# A nanobody against a Bradyrhizobium cupin protein

The nanobody covered a patch of strands and adjoining loops on the (S)-ureidoglycine aminohydrolase cupin domain-containing protein from Bradyrhizobium. This surface combined a stretch rich in serine and proline, a group of hydrophobic side chains and several charged residues.

Target sequence: MTPVVLKAPVNLPSDSLDSISPVSRPVGEPVSIMRSKVAFHSATDETNVGVWECSPGRWLRQVAEAEFCTFLSGRCTFTPDGGPAVVLEAGDSIYFHANTNGEWNVIEPLRKAYVILPGARSRV

Starting nanobody (VHH): EVQLVESGGGQVETGGSLRLSCQASGSTSLIEKMAWFRQRPGKEREFVATIIIDDGVTTYGSSVKGRFTISRDNAKSTVYLQMNSLKPEDTAVYYCYAERRYIGSWGQGTQVTVSS

A model of the two together, with the target as the first chain:
Amino acid sequence: MTPVVLKAPVNLPSDSLDSISPVSRPVGEPVSIMRSKVAFHSATDETNVGVWECSPGRWLRQVAEAEFCTFLSGRCTFTPDGGPAVVLEAGDSIYFHANTNGEWNVIEPLRKAYVILPGARSRV
Amino acid sequence: EVQLVESGGGQVETGGSLRLSCQASGSTSLIEKMAWFRQRPGKEREFVATIIIDDGVTTYGSSVKGRFTISRDNAKSTVYLQMNSLKPEDTAVYYCYAERRYIGSWGQGTQVTVSS
């Protein structure tokens, strides 16, 4: 099995990120639109690696899986439930523990490289 | 794997109504949201409506808000698109879409044609 390589993902044209949808739980307007490209998805354990971008807006993150990501461009805050806001911009990385919920405020068009880590959530 | 099968497309006159159905099979318990997209002739695929499976929250594209309604029947793993007050510009191939964690699955599409 060969490594999965994301070559200069900050430079990918947005139209090459071919999955597009509004965010699931928007807060007010504008409604953020996300795009993504999955570079790898494991059939065995559902590990998911890719590139994601999101237009400005506020929306609620409700995600069971742990996730690590590095921001490639843009600026946002994330406010975890019960905790203080964290400012994130290009060059920053964040690890989300499993079941980390909170509010995104995407201030400038945001792009990240990510890995979603299955494990804490049972699918069986 | 999730498989999606659309039905209910066809030809209808301006002002008419159609109801599309999309039945999901496979790993359906993992689906977080389902949506309808459409591709009008010569245009890119565009968002029409979404529904969050767990809580039923919906979002609509501005050109269809007030005329189209997305709904779900979780027991049948099915979502519907009720299309009312149809216009010629609603003519498109309509695609069902299902998503978990940025991983999307698409149906084959169903043609809707609105004649004047």

Structures and outcomes were computed rather than measured, with each mutation's effect inferred from how favorable the predicted interface appeared. Numbering is sequential along each chain and follows no antibody scheme.

In the starting model, the binder's CDR1, CDR2 and framework met the target between I20 and R25, while CDR3 reached target M34, H41, E46, W52, E65 and Y114. Each mutant was made from the running best, initially this starting design.

## CDR1 and the edge of the interface

L30->G left predicted binding essentially unchanged. Neither leucine nor glycine at this CDR1 position kept a consistent contact with the target, so the side chain probably contributed little. Binder K33 gained a contact with target S21, without evident benefit, and the starting design remained the running best.

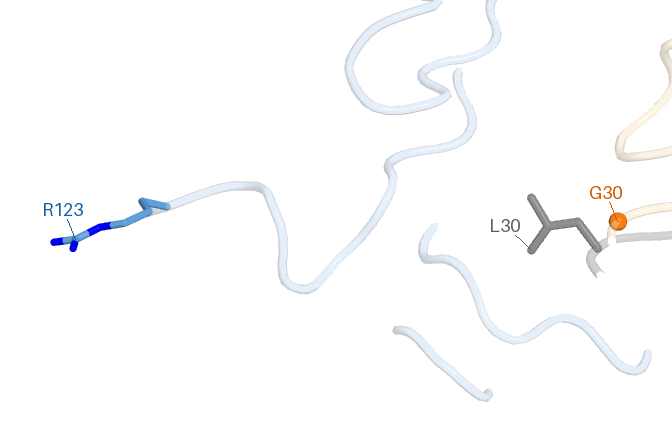
Binder L30->G is shown with target R123, with the old side chain in gray, the new one in orange and the target in blue. The close-ups each come from a single predicted structure, whose polar contacts are dashed; the description keeps to bonds found in a majority of the models.

## CDR3 on the target's strands

With Y102->H in CDR3, expected affinity stayed about level. The tyrosine had rested against target M34, W52, Y114 and I116. The smaller, more polar histidine retained only Y114 from that group and added a backbone hydrogen bond to target S36. The gain may have offset the losses, and the mutation was not kept.

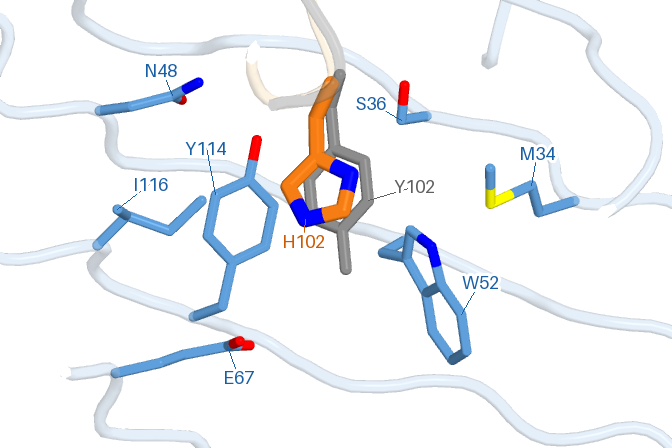
Binder Y102->H is shown among target M34, S36, W52, Y114 and I116.

Y102->S was expected to reduce affinity. The mutant could not be placed reliably on the target, so the serine's contacts were unknown. A small polar side chain would plausibly fail to cover the hydrophobic surface around target M34, W52 and Y114, and tyrosine stayed.

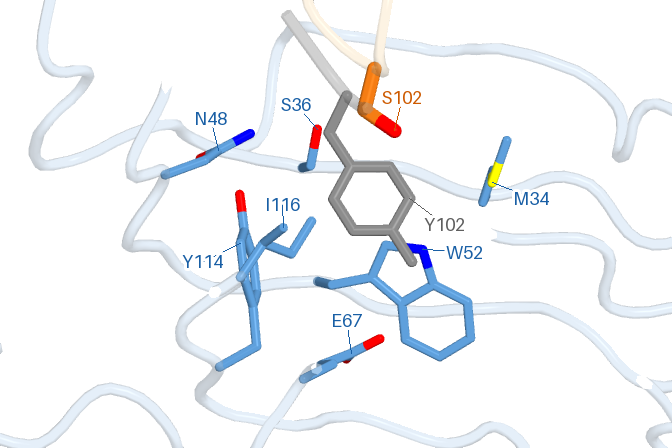
Binder Y102->S is shown with target M34, W52, Y114 and I116.

R101->K made no appreciable difference to predicted binding. Like arginine, lysine formed a salt bridge with target E65 and a backbone hydrogen bond to target N48, although it leaned against target E65 instead of I116. Either positive side chain appeared to serve at this CDR3 position, and arginine was retained.

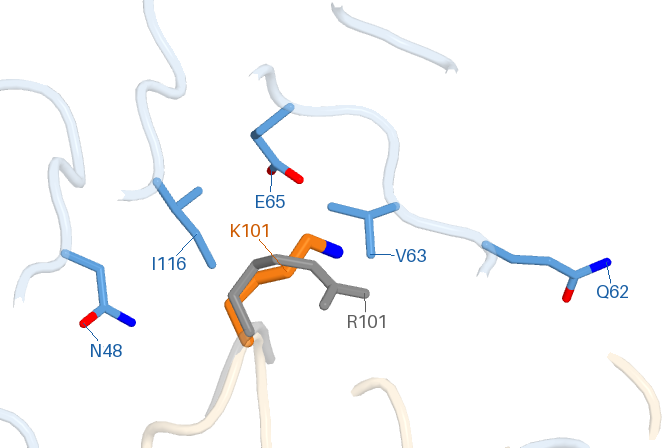
Binder R101->K is shown beside target N48, E65 and I116.

For Y102->L, predicted binding was stronger. Leucine gave up target I116 but still touched M34, W52 and Y114, and its backbone formed hydrogen bonds to target S19 and S36. Neighboring binder I103 also gained contact with target V38. A compact aliphatic side chain may have fitted this hydrophobic patch more comfortably than a ring. This mutant became the running best.

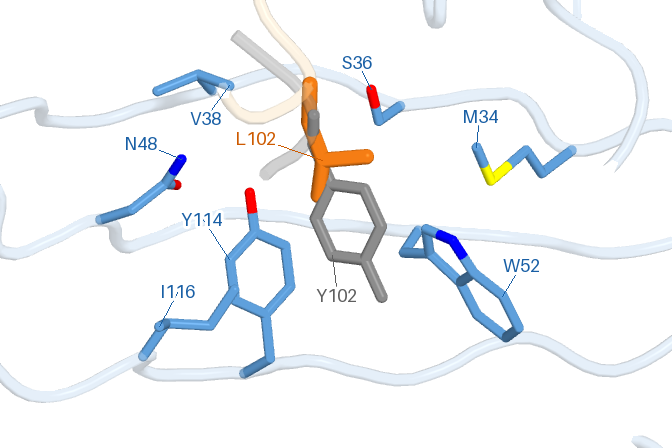
Binder Y102->L is shown among target M34, S36, V38, W52 and Y114.

R100->T was expected to give a weaker binder. The CDR3 arginine had formed a salt bridge with target E46, whereas the short, neutral threonine made no lasting contact. Loss of the charge pair was the likely cause, and arginine stayed.

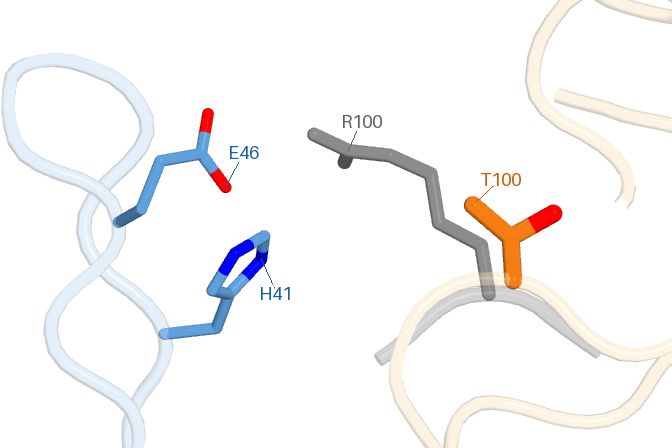
Binder R100->T is shown with target H41 and E46.

## CDR2 at the serine and arginine loop

I52->L was expected to enhance affinity. Isoleucine at this CDR2 position had touched only target S24, while leucine also lay against target R25. The two side chains are the same size but branch at different points, so shape probably allowed the extra reach. The running best now carried I52->L + Y102->L.

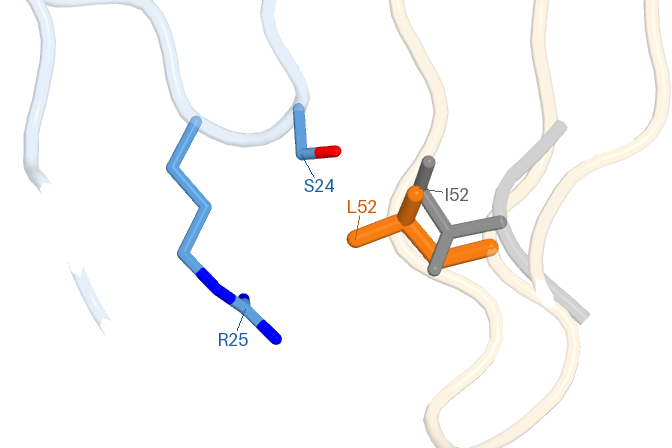
Binder I52->L is shown beside target S24 and R25.

## The hydrophobic patch under CDR3

The reversion L102->Y weakened predicted binding. Tyrosine preserved the backbone hydrogen bonds to target S19 and S36 and the contacts with target M34, W52 and Y114, and it also pressed against S36. The contacts therefore did not explain the decline, though they suggested that leucine's advantage lay in more than those hydrogen bonds. Leucine was retained.

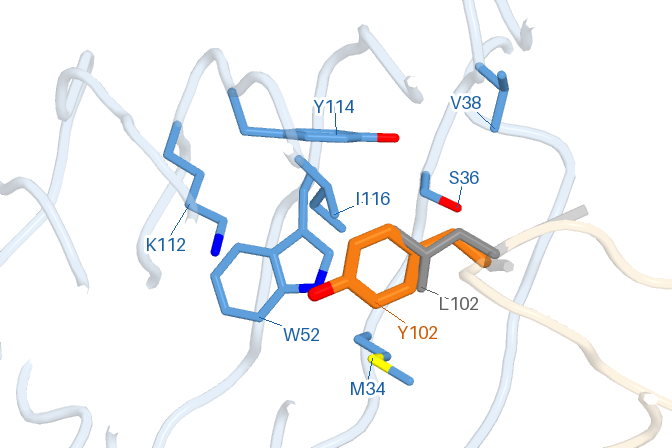
Binder L102->Y is shown among target M34, S36, W52 and Y114.

With L102->T, predicted binding was weaker. Threonine formed hydrogen bonds to target N48 and Y114 and kept the backbone bond to S36, but lost the one to S19 along with leucine's hydrophobic contacts. Elsewhere, binder R101 lost a salt bridge with target E46 and settled against target E65, while binder Y97 gained a hydrogen bond to target S19. The new polar contacts apparently could not make up for the losses, and the mutant was dropped.

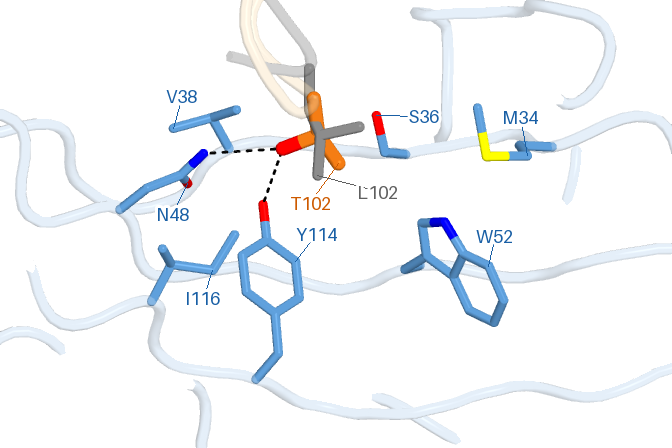
Binder L102->T is shown with target M34, S36, N48, W52 and Y114.

## CDR2 along the target's loop

V57->F strengthened predicted binding. Valine at this CDR2 position had only grazed target S24 and R25, whereas phenylalanine rested against R25. An aromatic ring offers a broad face to arginine's long chain and flat charged end, which may account for the gain. The running best became I52->L + V57->F + Y102->L.

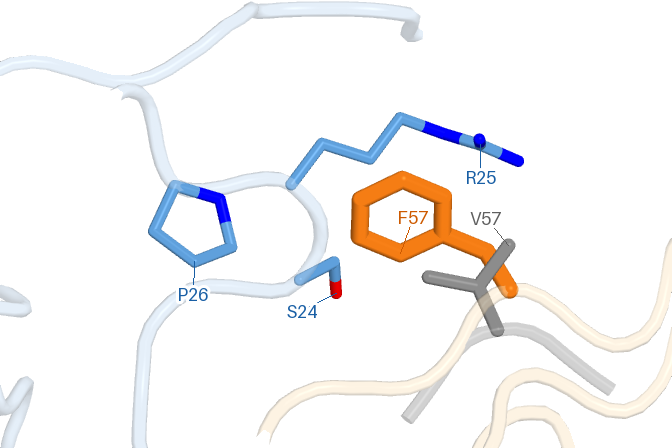
Binder V57->F is shown beside target S24, R25 and P26.

F57->R was expected to lower affinity. Arginine still lay along target R25 and added a hydrogen bond to the backbone of target P26, while binder K33 and Y97 gained contacts with target S21 and I20, respectively. However, it placed a positive charge close to that of R25. Repulsion probably outweighed the additions, and phenylalanine stayed.

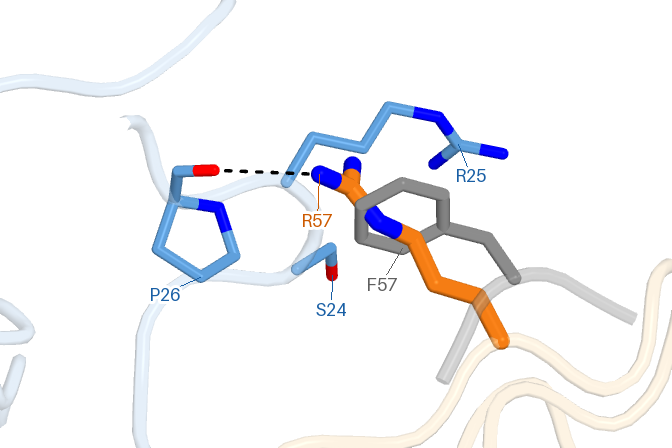
Binder F57->R is shown with target S24, R25 and P26.

After T59->K, predicted binding was much weaker. Both side chains at this CDR2 position touched target P26 and V31. Binder K33 shifted its packing from target S24 to S21, and binder Y97 picked up target I20, but these changes did not readily explain so large a drop. A long, charged side chain may have been hard to accommodate against proline and valine. Threonine was retained.

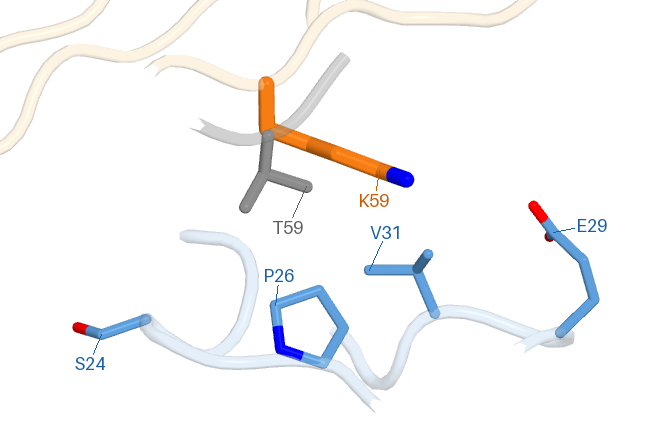
Binder T59->K is shown among target S24, P26, E29 and V31.

L52->F was expected to produce a far weaker binder. Phenylalanine kept the contact with target S24 but lost R25. Binder K33 lost both its hydrogen bond and its packing with target S24, and binder Y97 moved from target S21 to I20. New contacts from binder F57 to target P26 and from binder W106 to the backbone of target D18 did not compensate. The ring may have been bulky enough to disturb its neighbors, and leucine stayed.

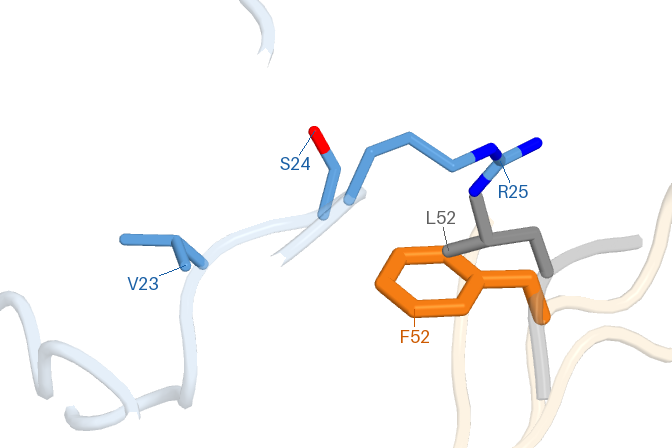
Binder L52->F is shown beside target V23, S24 and R25.

F57->Y had little effect on expected affinity. Tyrosine lay against target R25 as phenylalanine had, suggesting that the ring supplied the useful contact and the hydroxyl added little. The running best kept phenylalanine.

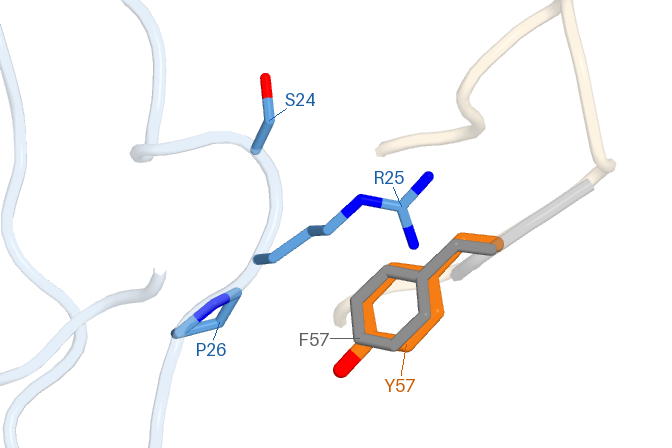
Binder F57->Y is shown with target S24, R25 and P26.

## The hydrophobic contacts of CDR3 and CDR2

L102->Y, now made in the presence of binder F57, was expected to reduce affinity. Tyrosine reproduced leucine's backbone bonds to target S19 and S36 and its contacts with M34, S36, W52 and Y114, and added target I116. Again the contacts did not account for the result: touching more of the target did not ensure a better prediction. Leucine remained.

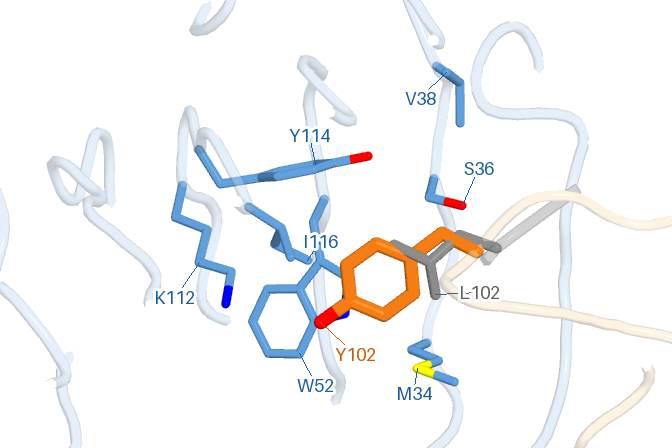
Binder L102->Y is shown among target M34, S36, W52, Y114 and I116.

For L52->E, predicted binding was weaker. Glutamate touched target S24 and hydrogen-bonded to it, but lost the contact with target R25 and formed no salt bridge there despite its opposite charge. Binder K33, T59 and Y97 lost packing against target S24, P26 and S21, respectively, while Y97 gained target I20 and binder W106 bonded to the backbone of target D18. Leucine's nonpolar shape seemed to seat this region better, and the mutation was not kept.

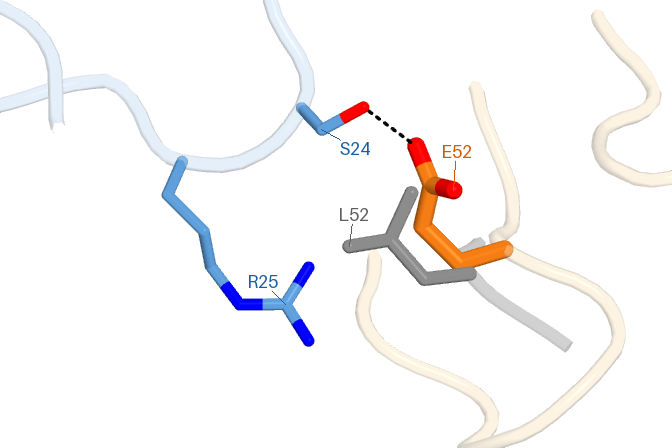
Binder L52->E is shown beside target S24 and R25.

## The whole interface

The overall best design carried I52->L + V57->F + Y102->L. It was expected to be a much stronger binder than the starting nanobody, although confidence in its modelled interface was moderate.

Final sequence: EVQLVESGGGQVETGGSLRLSCQASGSTSLIEKMAWFRQRPGKEREFVATILIDDGFTTYGSSVKGRFTISRDNAKSTVYLQMNSLKPEDTAVYYCYAERRLIGSWGQGTQVTVSS

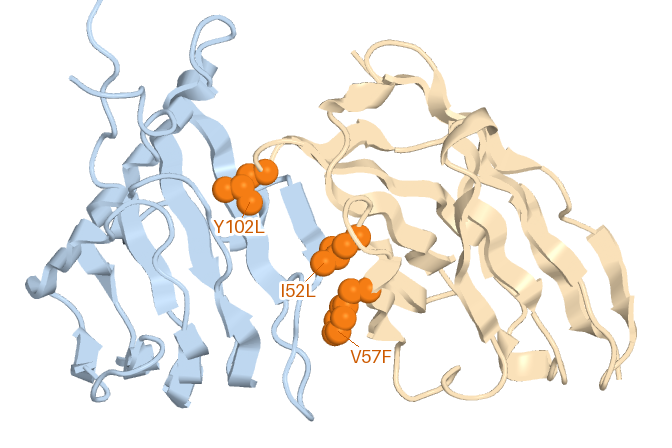
The final complex is shown with the target in pale blue, the binder in pale orange and the side chains that differ from the start as orange spheres.

In CDR3, the predictions favored leucine at binder position 102, against target M34, W52 and Y114. Tyrosine and threonine fared worse than leucine, histidine only matched tyrosine, and serine fell below it. Positive charges suited the nearby acidic residues: binder R100 paired with target E46, and either arginine or lysine at position 101 paired with target E65.

In CDR2, the predictions favored leucine at binder position 52 against target S24 and R25, phenylalanine or tyrosine at 57 against R25, and threonine over lysine at 59 against target P26 and V31. The final model also had salt bridges from binder D54 and D55 to target R25, hydrogen bonds from binder K33 and E99 to target S21, and binder framework residues F37 and F47 against target S21 and P22, respectively. Those binder positions were not mutated, so their importance was untested.

The predictions argued against removing the charge at binder position 100, using a small polar residue at 102, or placing arginine at 57 or glutamate at 52. They weighed most heavily against lysine at 59 and phenylalanine at 52.